The target is a BrnT family toxin from a Chloroflexota bacterium.

Target sequence: MEFEWDGNKRRINLQKHGLDFADAYQAFTKDAFIIADDREDYGEDRYILLGPMRERIVVIVFTVRDDVIRVISMRQANKRERKSYVQRRYGTNR

Starting nanobody, numbered sequentially along the chain: QVQLVESGGGLVQAGDSLRVSCAGSGFPFKVSNLGWFRQAPGKEREFVASINMLGLTEYADSVRGRFTISRDNAESMMYLQMNSLKPEDTAVYYCAARGGWVRVYRKPSEFDYWGQGTQVTVSS

The structures and outcomes described here are all computed, with no affinity measurements behind them.

## Arg98Gly + Tyr105Pro

Both changes fall in the binder's CDR3, where Arg98 sits near the like-charged target Arg94 and Tyr105 makes no lasting contact. The variant ranks about level with the starting sequence, which remains the working design. Neither new residue engages the target. Elsewhere, binder Lys30 trades its hydrogen bond to the target Val64 backbone for a salt bridge with target Asp45, and some hydrophobic packing is lost, so gains and losses may cancel.

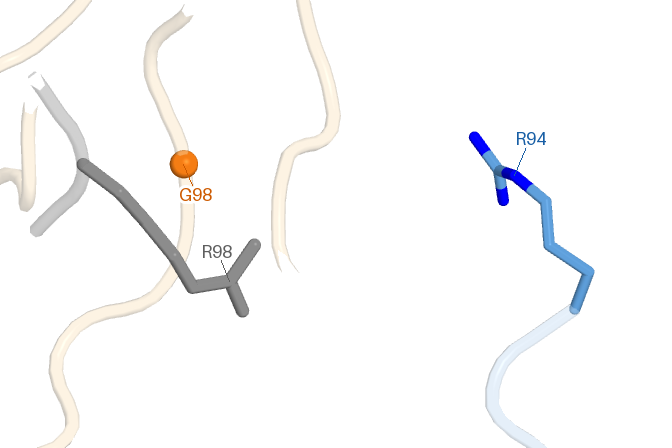
Arg98Gly beside target Arg94, with the old side chain in gray, the new residue in orange and the target in blue. Dashes in these pictures mark polar contacts in a single prediction; a bond that most other predictions lack is treated as absent in the text.

## Leu54Ala

Binder Leu54, in CDR2, rests against target Phe28. Shortened to alanine, it gives a variant predicted to bind far more weakly, and leucine stays. No reliable pose emerges, but a lone methyl group probably cannot cover the aromatic ring as leucine does.

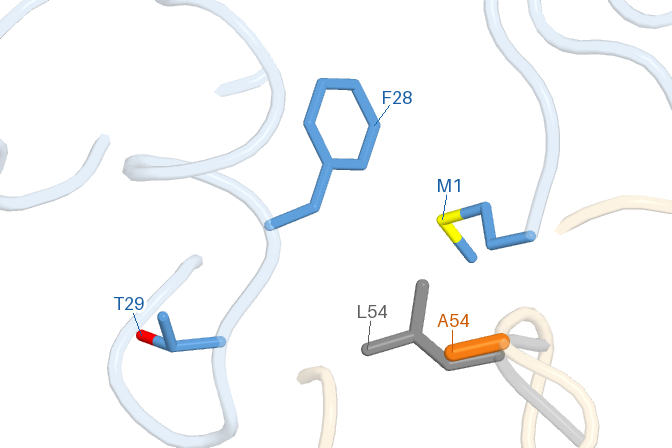
Leu54Ala with target Met1, Phe28 and Thr29.

## Phe111Trp

Phe111, in the binder's CDR3, has no persistent contact with the target. Tryptophan here ranks lower and is dropped. It makes no steady contact either, yet binder Lys30 loses its hydrogen bond to target Val64, and binder Met53 leaves target Phe28. The effect looks indirect, by a route the contacts do not reveal.

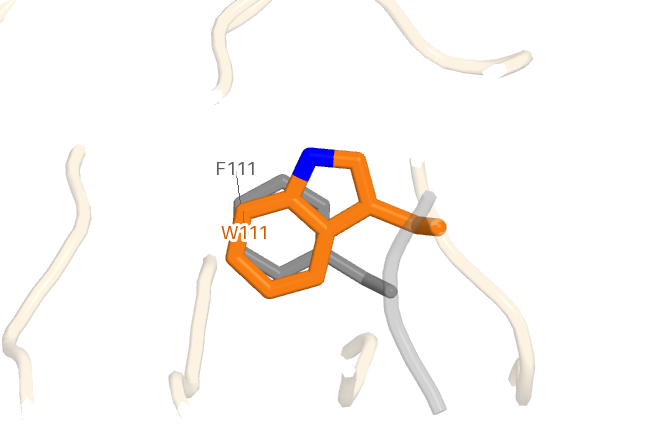
Phe111Trp, with no target residue near enough to draw.

## Val31Met

In CDR1, binder Val31 nestles among target Ile34, Tyr47 and Phe62. Predicted affinity is far lower with methionine, so valine is retained. The complex cannot be modelled with confidence. The likeliest reading is that this hydrophobic patch accommodates a short, branched side chain and has no room for a longer one.

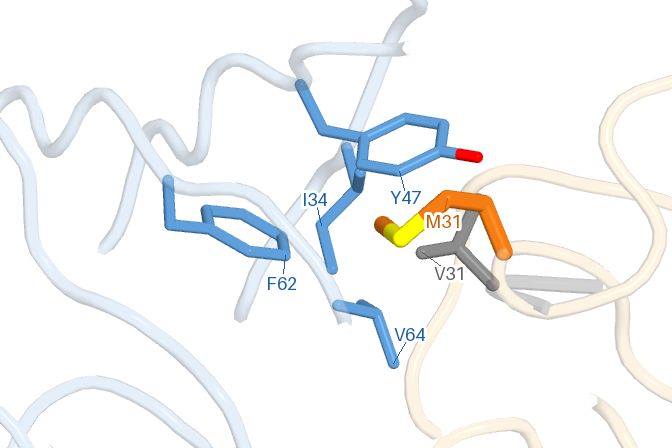
Val31Met laid onto the earlier design's pose, with target Ile34, Tyr47, Phe62 and Val64.

## Val102Ile

Binder Val102, in CDR3, touches target Thr29, Ala32 and Ile34, and shares a backbone hydrogen bond with that alanine. The isoleucine variant is predicted to bind far more tightly and becomes the working design. Ile102 keeps all these interactions and also reaches target Phe28 and Lys30. The extra carbon probably fills spare space, while the conserved beta branching suits an extended backbone.

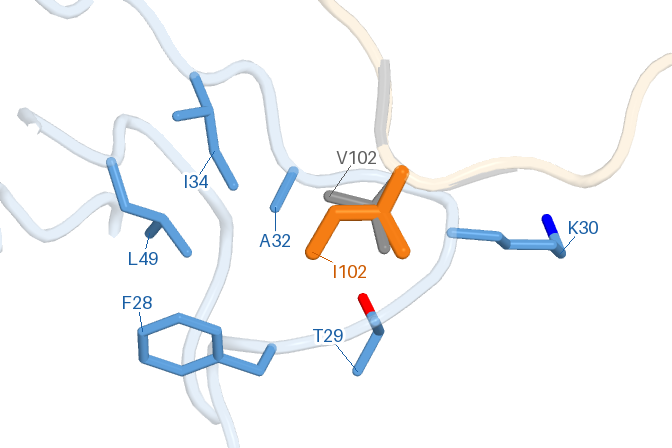
Val102Ile among target Phe28, Thr29, Lys30, Ala32, Ile34 and Leu49.

## Gly100Met + Ile102Glu

In the binder's CDR3, Gly100 pairs backbone to backbone with target Ile34, while Ile102 bonds to target Ala32 and lies against the surrounding residues. This variant comes out far behind in the prediction and is discarded, with no trustworthy pose to inspect. Methionine may crowd the paired backbones, and glutamate would put a charge on a largely nonpolar surface. Either could be responsible.

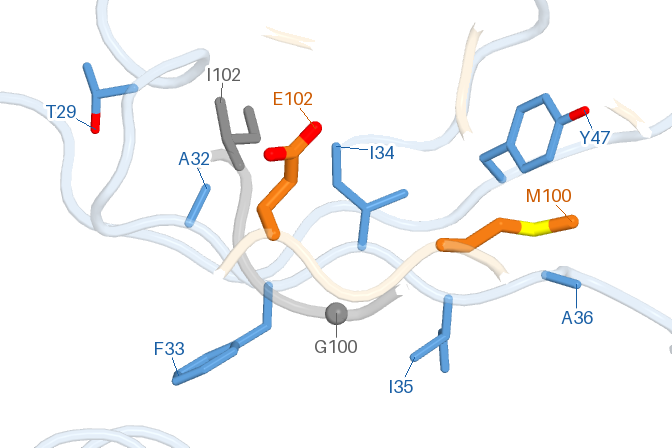
Gly100Met + Ile102Glu with target Thr29, Ala32 through Ala36, and Tyr47.

## Leu56Glu

Leu56 lies in the binder's CDR2, without a stable target partner. Glutamate is expected to help, and it joins the working design. It has no steady contact of its own, although binder Met53 gains target Ile69 and binder Ile102 loses target Lys30. A negative charge near that lysine, or a more polar exposed surface, might be favorable, but the contacts do not settle it.

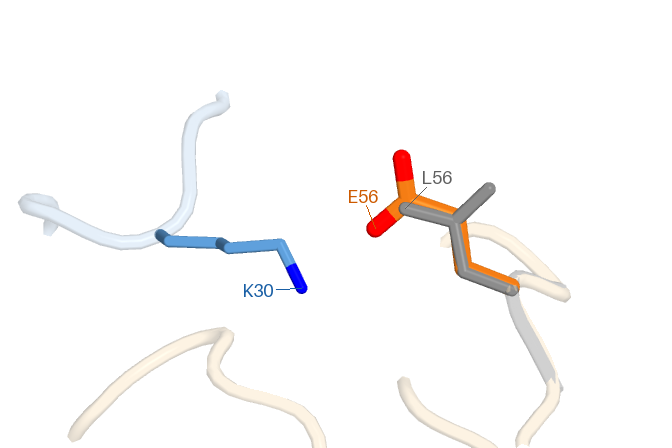
Leu56Glu with target Lys30.

## Lys30Tyr + Met53Trp

Binder Lys30, in CDR1, leans on target Val64 and hydrogen bonds to its backbone. Binder Met53, in CDR2, meets target Phe28, Ile34, Phe62 and Ile69. The double change ranks far lower and is not kept. Both aromatics retain the old packing partners, but the hydrogen bond goes, and binder Leu54 leaves target Phe28 as binder Pro28 meets target Ala36. The added bulk may shift the binder, though neither change is tested alone.

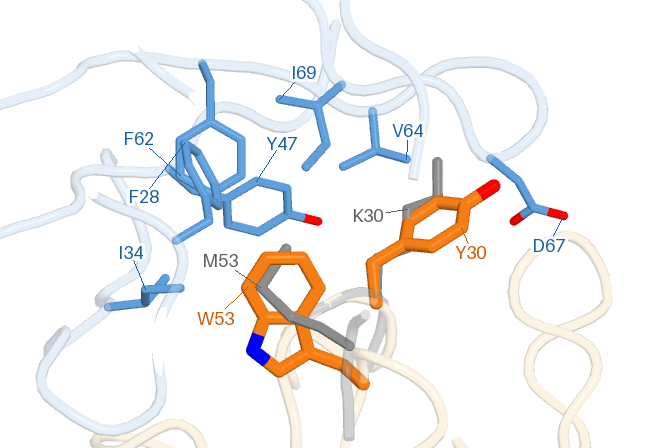
Lys30Tyr + Met53Trp with target Phe28, Ile34, Tyr47, Phe62, Val64, Asp67 and Ile69.

## Asp112Gln

Binder Asp112, late in CDR3, forms no regular contact with the target. Predicted affinity is about the same with glutamine, and the working design stands. Glutamine finds no partner either, suggesting that this charge matters little to the interface.

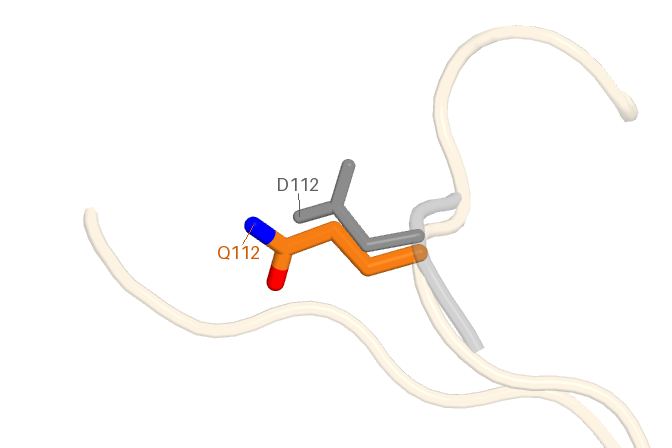
Asp112Gln, with no target residue within drawing distance.

## Arg103Gly + Phe111Tyr

In CDR3, binder Arg103 lies against target Lys30 and near target Arg89, while binder Phe111 has no steady partner. The pair comes out ahead in the prediction, and both changes are carried forward. Gly103 only grazes target Lys30, Tyr111 stays unengaged, and binder Ile102 loses its packing against target Phe28 and Ala32. Relief of repulsion between positive charges is plausible, but the tyrosine's share cannot be separated out.

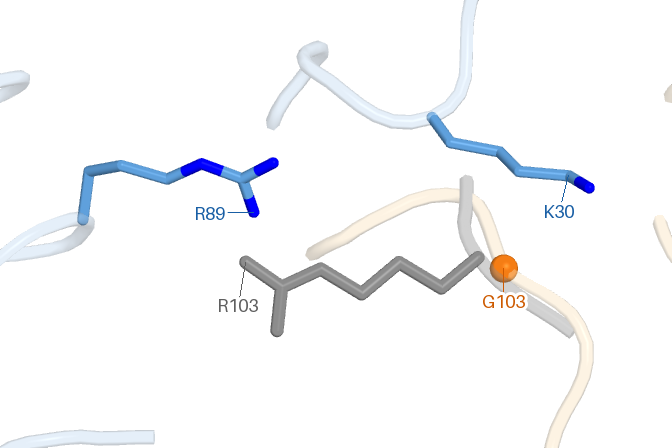
Arg103Gly with target Lys30 and Arg89.

## Asp112Gln beside Tyr111

The same CDR3 change is made with tyrosine next door, and binder Asp112 still lacks a lasting target contact. The ranking is again essentially unchanged, so aspartate stays. Gln112 remains unengaged, consistent with a tolerant position in both backgrounds.

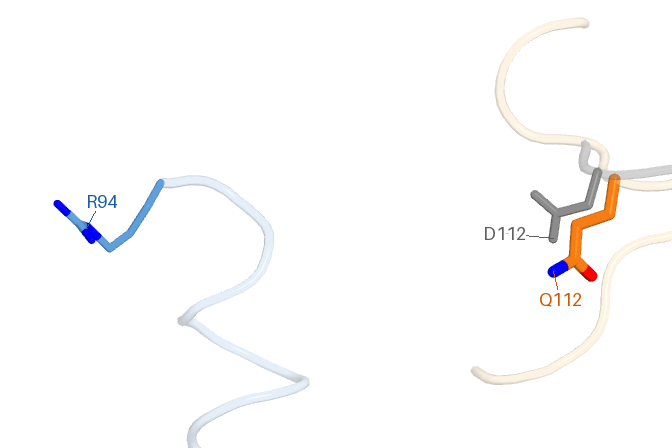
Asp112Gln with target Arg94.

## Gly103Trp

Binder Gly103, in CDR3, just brushes target Lys30. With tryptophan, the variant is predicted to bind far more weakly and is set aside. The indole does lie against the lysine, and binder Ile102 regains its packing with target Phe28 and Ala32, while binder Met53 loses target Ile69. Despite the added contacts, the loop may need glycine's small size or backbone freedom.

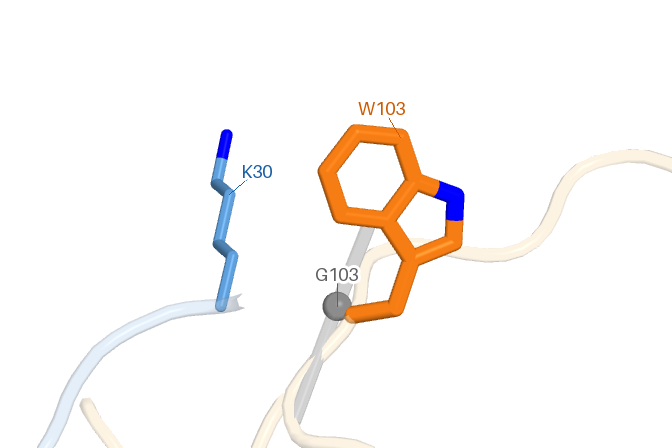
Gly103Trp with target Lys30.

## Gly103Glu + Ser109Thr

Of these two binder CDR3 residues, Gly103 skims target Lys30 and Ser109 has no consistent contact in the working design. Together the changes are expected to hurt, and neither is adopted. Glu103 hardly reaches the lysine and forms no salt bridge, Thr109 grazes target Arg94, and binder Ile102 recovers target Phe28. Losing glycine may again be costly, although the threonine could contribute.

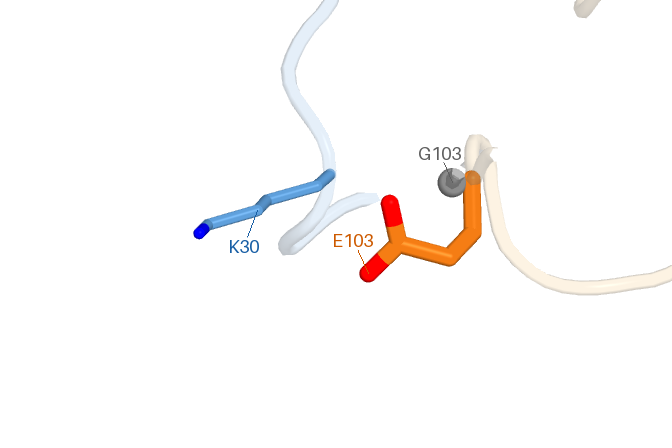
Gly103Glu with target Lys30.

## Tyr111Trp

Binder Tyr111, in CDR3, has no sustained target contact. Tryptophan comes out about even in the prediction, leaving tyrosine in place. The larger ring also stays off the target. Tryptophan ranks below phenylalanine in the starting design, so its effect may depend on the surrounding sequence or on which ring it replaces.

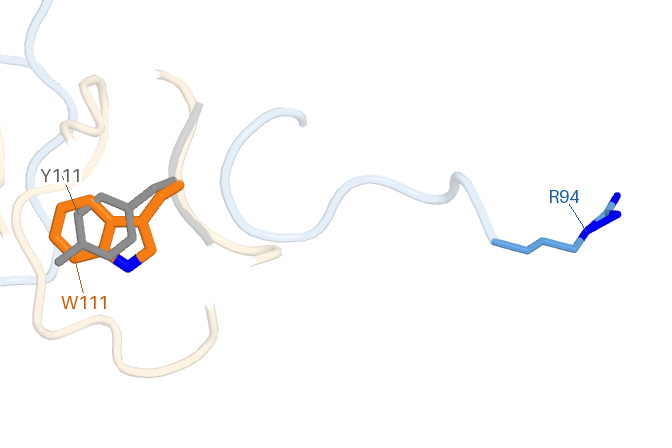
Tyr111Trp with target Arg94.

## Lys30Thr + Ile102Val

Binder Lys30, in CDR1, holds target Val64 through packing and a hydrogen bond. Binder Ile102, in CDR3, touches target Thr29 and Ile34 and pairs with the target Ala32 backbone. Predicted affinity is lower for this variant, and both changes are dropped. Thr30 keeps the packing but loses the hydrogen bond. Val102 keeps its position's contacts and adds target Lys30, while binder Met53 loses target Ile69. The missing bond and the earlier preference for isoleucine suggest that both changes could carry a cost.

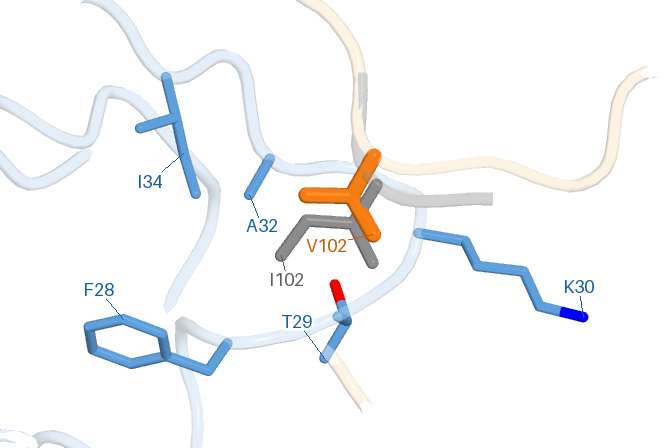
Ile102Val with target Phe28, Thr29, Lys30, Ala32 and Ile34.

## Pro28Asp

In CDR1, binder Pro28 sits against target Tyr47. Aspartate is expected to make little difference, and proline is retained. Asp28 meets the same tyrosine, so this contact seems undemanding about side-chain chemistry.

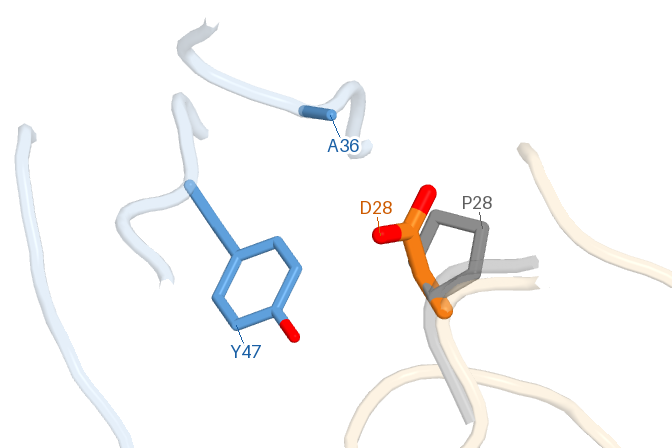
Pro28Asp with target Ala36 and Tyr47.

## Leu54His

Binder Leu54, in CDR2, still covers target Phe28. The histidine variant ranks far lower and goes no further. His54 touches target Met1 and Phe28 and hydrogen bonds to the latter's backbone, and binder Ile102 also regains that phenylalanine. The new bond may not repay the cost of taking a polar ring out of water. Together with the alanine result, this suggests a need for both size and hydrophobicity.

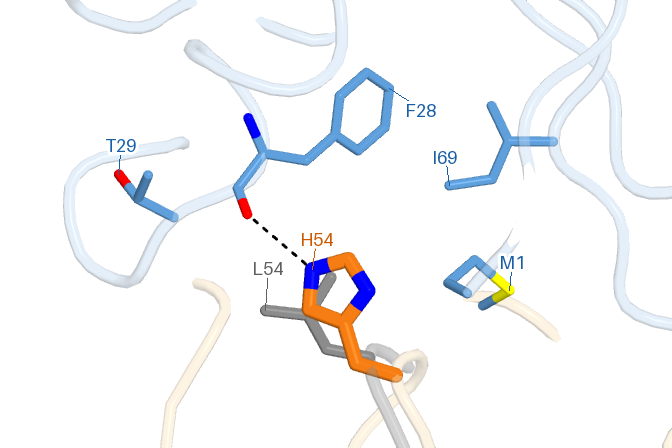
Leu54His with target Met1, Phe28, Thr29 and Ile69.

## Arg98Trp

Binder Arg98, in CDR3, now makes only glancing contact with target Arg94. The tryptophan variant is predicted to bind more weakly, so arginine remains. Trp98 finds no steady partner, though binder Ile102 picks up target Phe28. These contacts do not explain the decline, but neither variant that removes this arginine shows a benefit from eliminating the like charge.

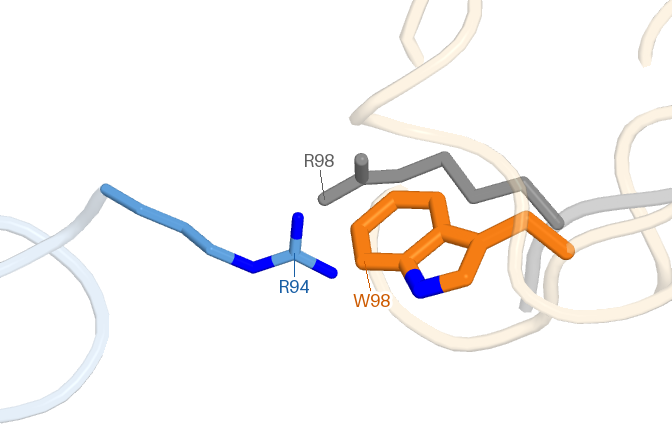
Arg98Trp with target Arg94.

## Ile102Thr

Binder Ile102, in CDR3, rests on target Thr29 and Ile34, with its backbone bonded to target Ala32. Threonine comes out far behind in the prediction and is not adopted. It preserves the backbone pairing and adds a hydrogen bond to the target Thr29 backbone, but loses the packing. A polar bond appears to be a poor substitute for nonpolar contact here.

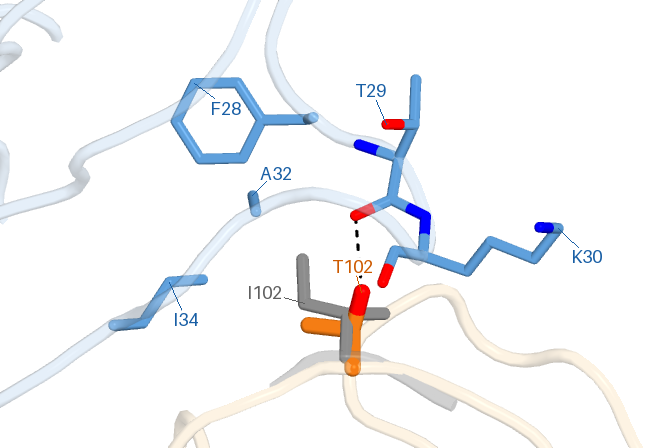
Ile102Thr with target Phe28, Thr29, Lys30, Ala32 and Ile34.

## The final design and what the target favors

The best design overall carries Leu56Glu + Val102Ile + Arg103Gly + Phe111Tyr. It ranks far higher than the start, and its interface is modelled with confidence.

Final sequence: QVQLVESGGGLVQAGDSLRVSCAGSGFPFKVSNLGWFRQAPGKEREFVASINMLGETEYADSVRGRFTISRDNAESMMYLQMNSLKPEDTAVYYCAARGGWIGVYRKPSEYDYWGQGTQVTVSS

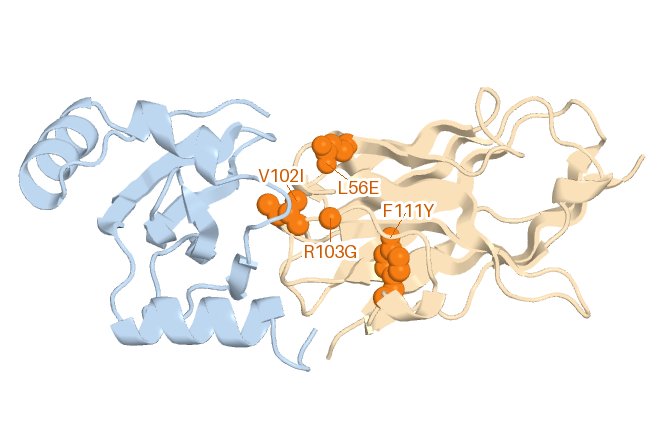
The final complex, with the target in pale blue, the binder in pale orange and the side chains that differ from the start as orange spheres.

The predictions favor closely fitted, nonaromatic hydrophobic side chains over the target surface formed by Phe28, Ile34, Tyr47, Phe62 and Ile69. On the binder, that means a compact valine at 31, leucine at 54 and isoleucine at 102, the clearest single gain. The flexible binder Met53 spans much of this patch, though it is never changed alone.

Hydrogen bonds appear to set the register. Binder Gly100 and Ile102 pair with the backbones of target Ile34 and Ala32, binder Lys30 bonds to the target Val64 backbone, and binder framework Asn73 bonds to target Asp67. Binder Trp101 lies between target residues 31 to 33 and the helix bearing Tyr85, Arg88 and Arg89. Its importance, like that of Asn73, is inferred from the model alone.

At the binder's rim, the predictions favor glutamate at 56 and glycine at 103, and tolerate the changes tried at 28 and 112. They argue against extra length at 31, bulk at 103, and smaller or polar residues at 54 and 102, even when the replacement offers a new hydrogen bond.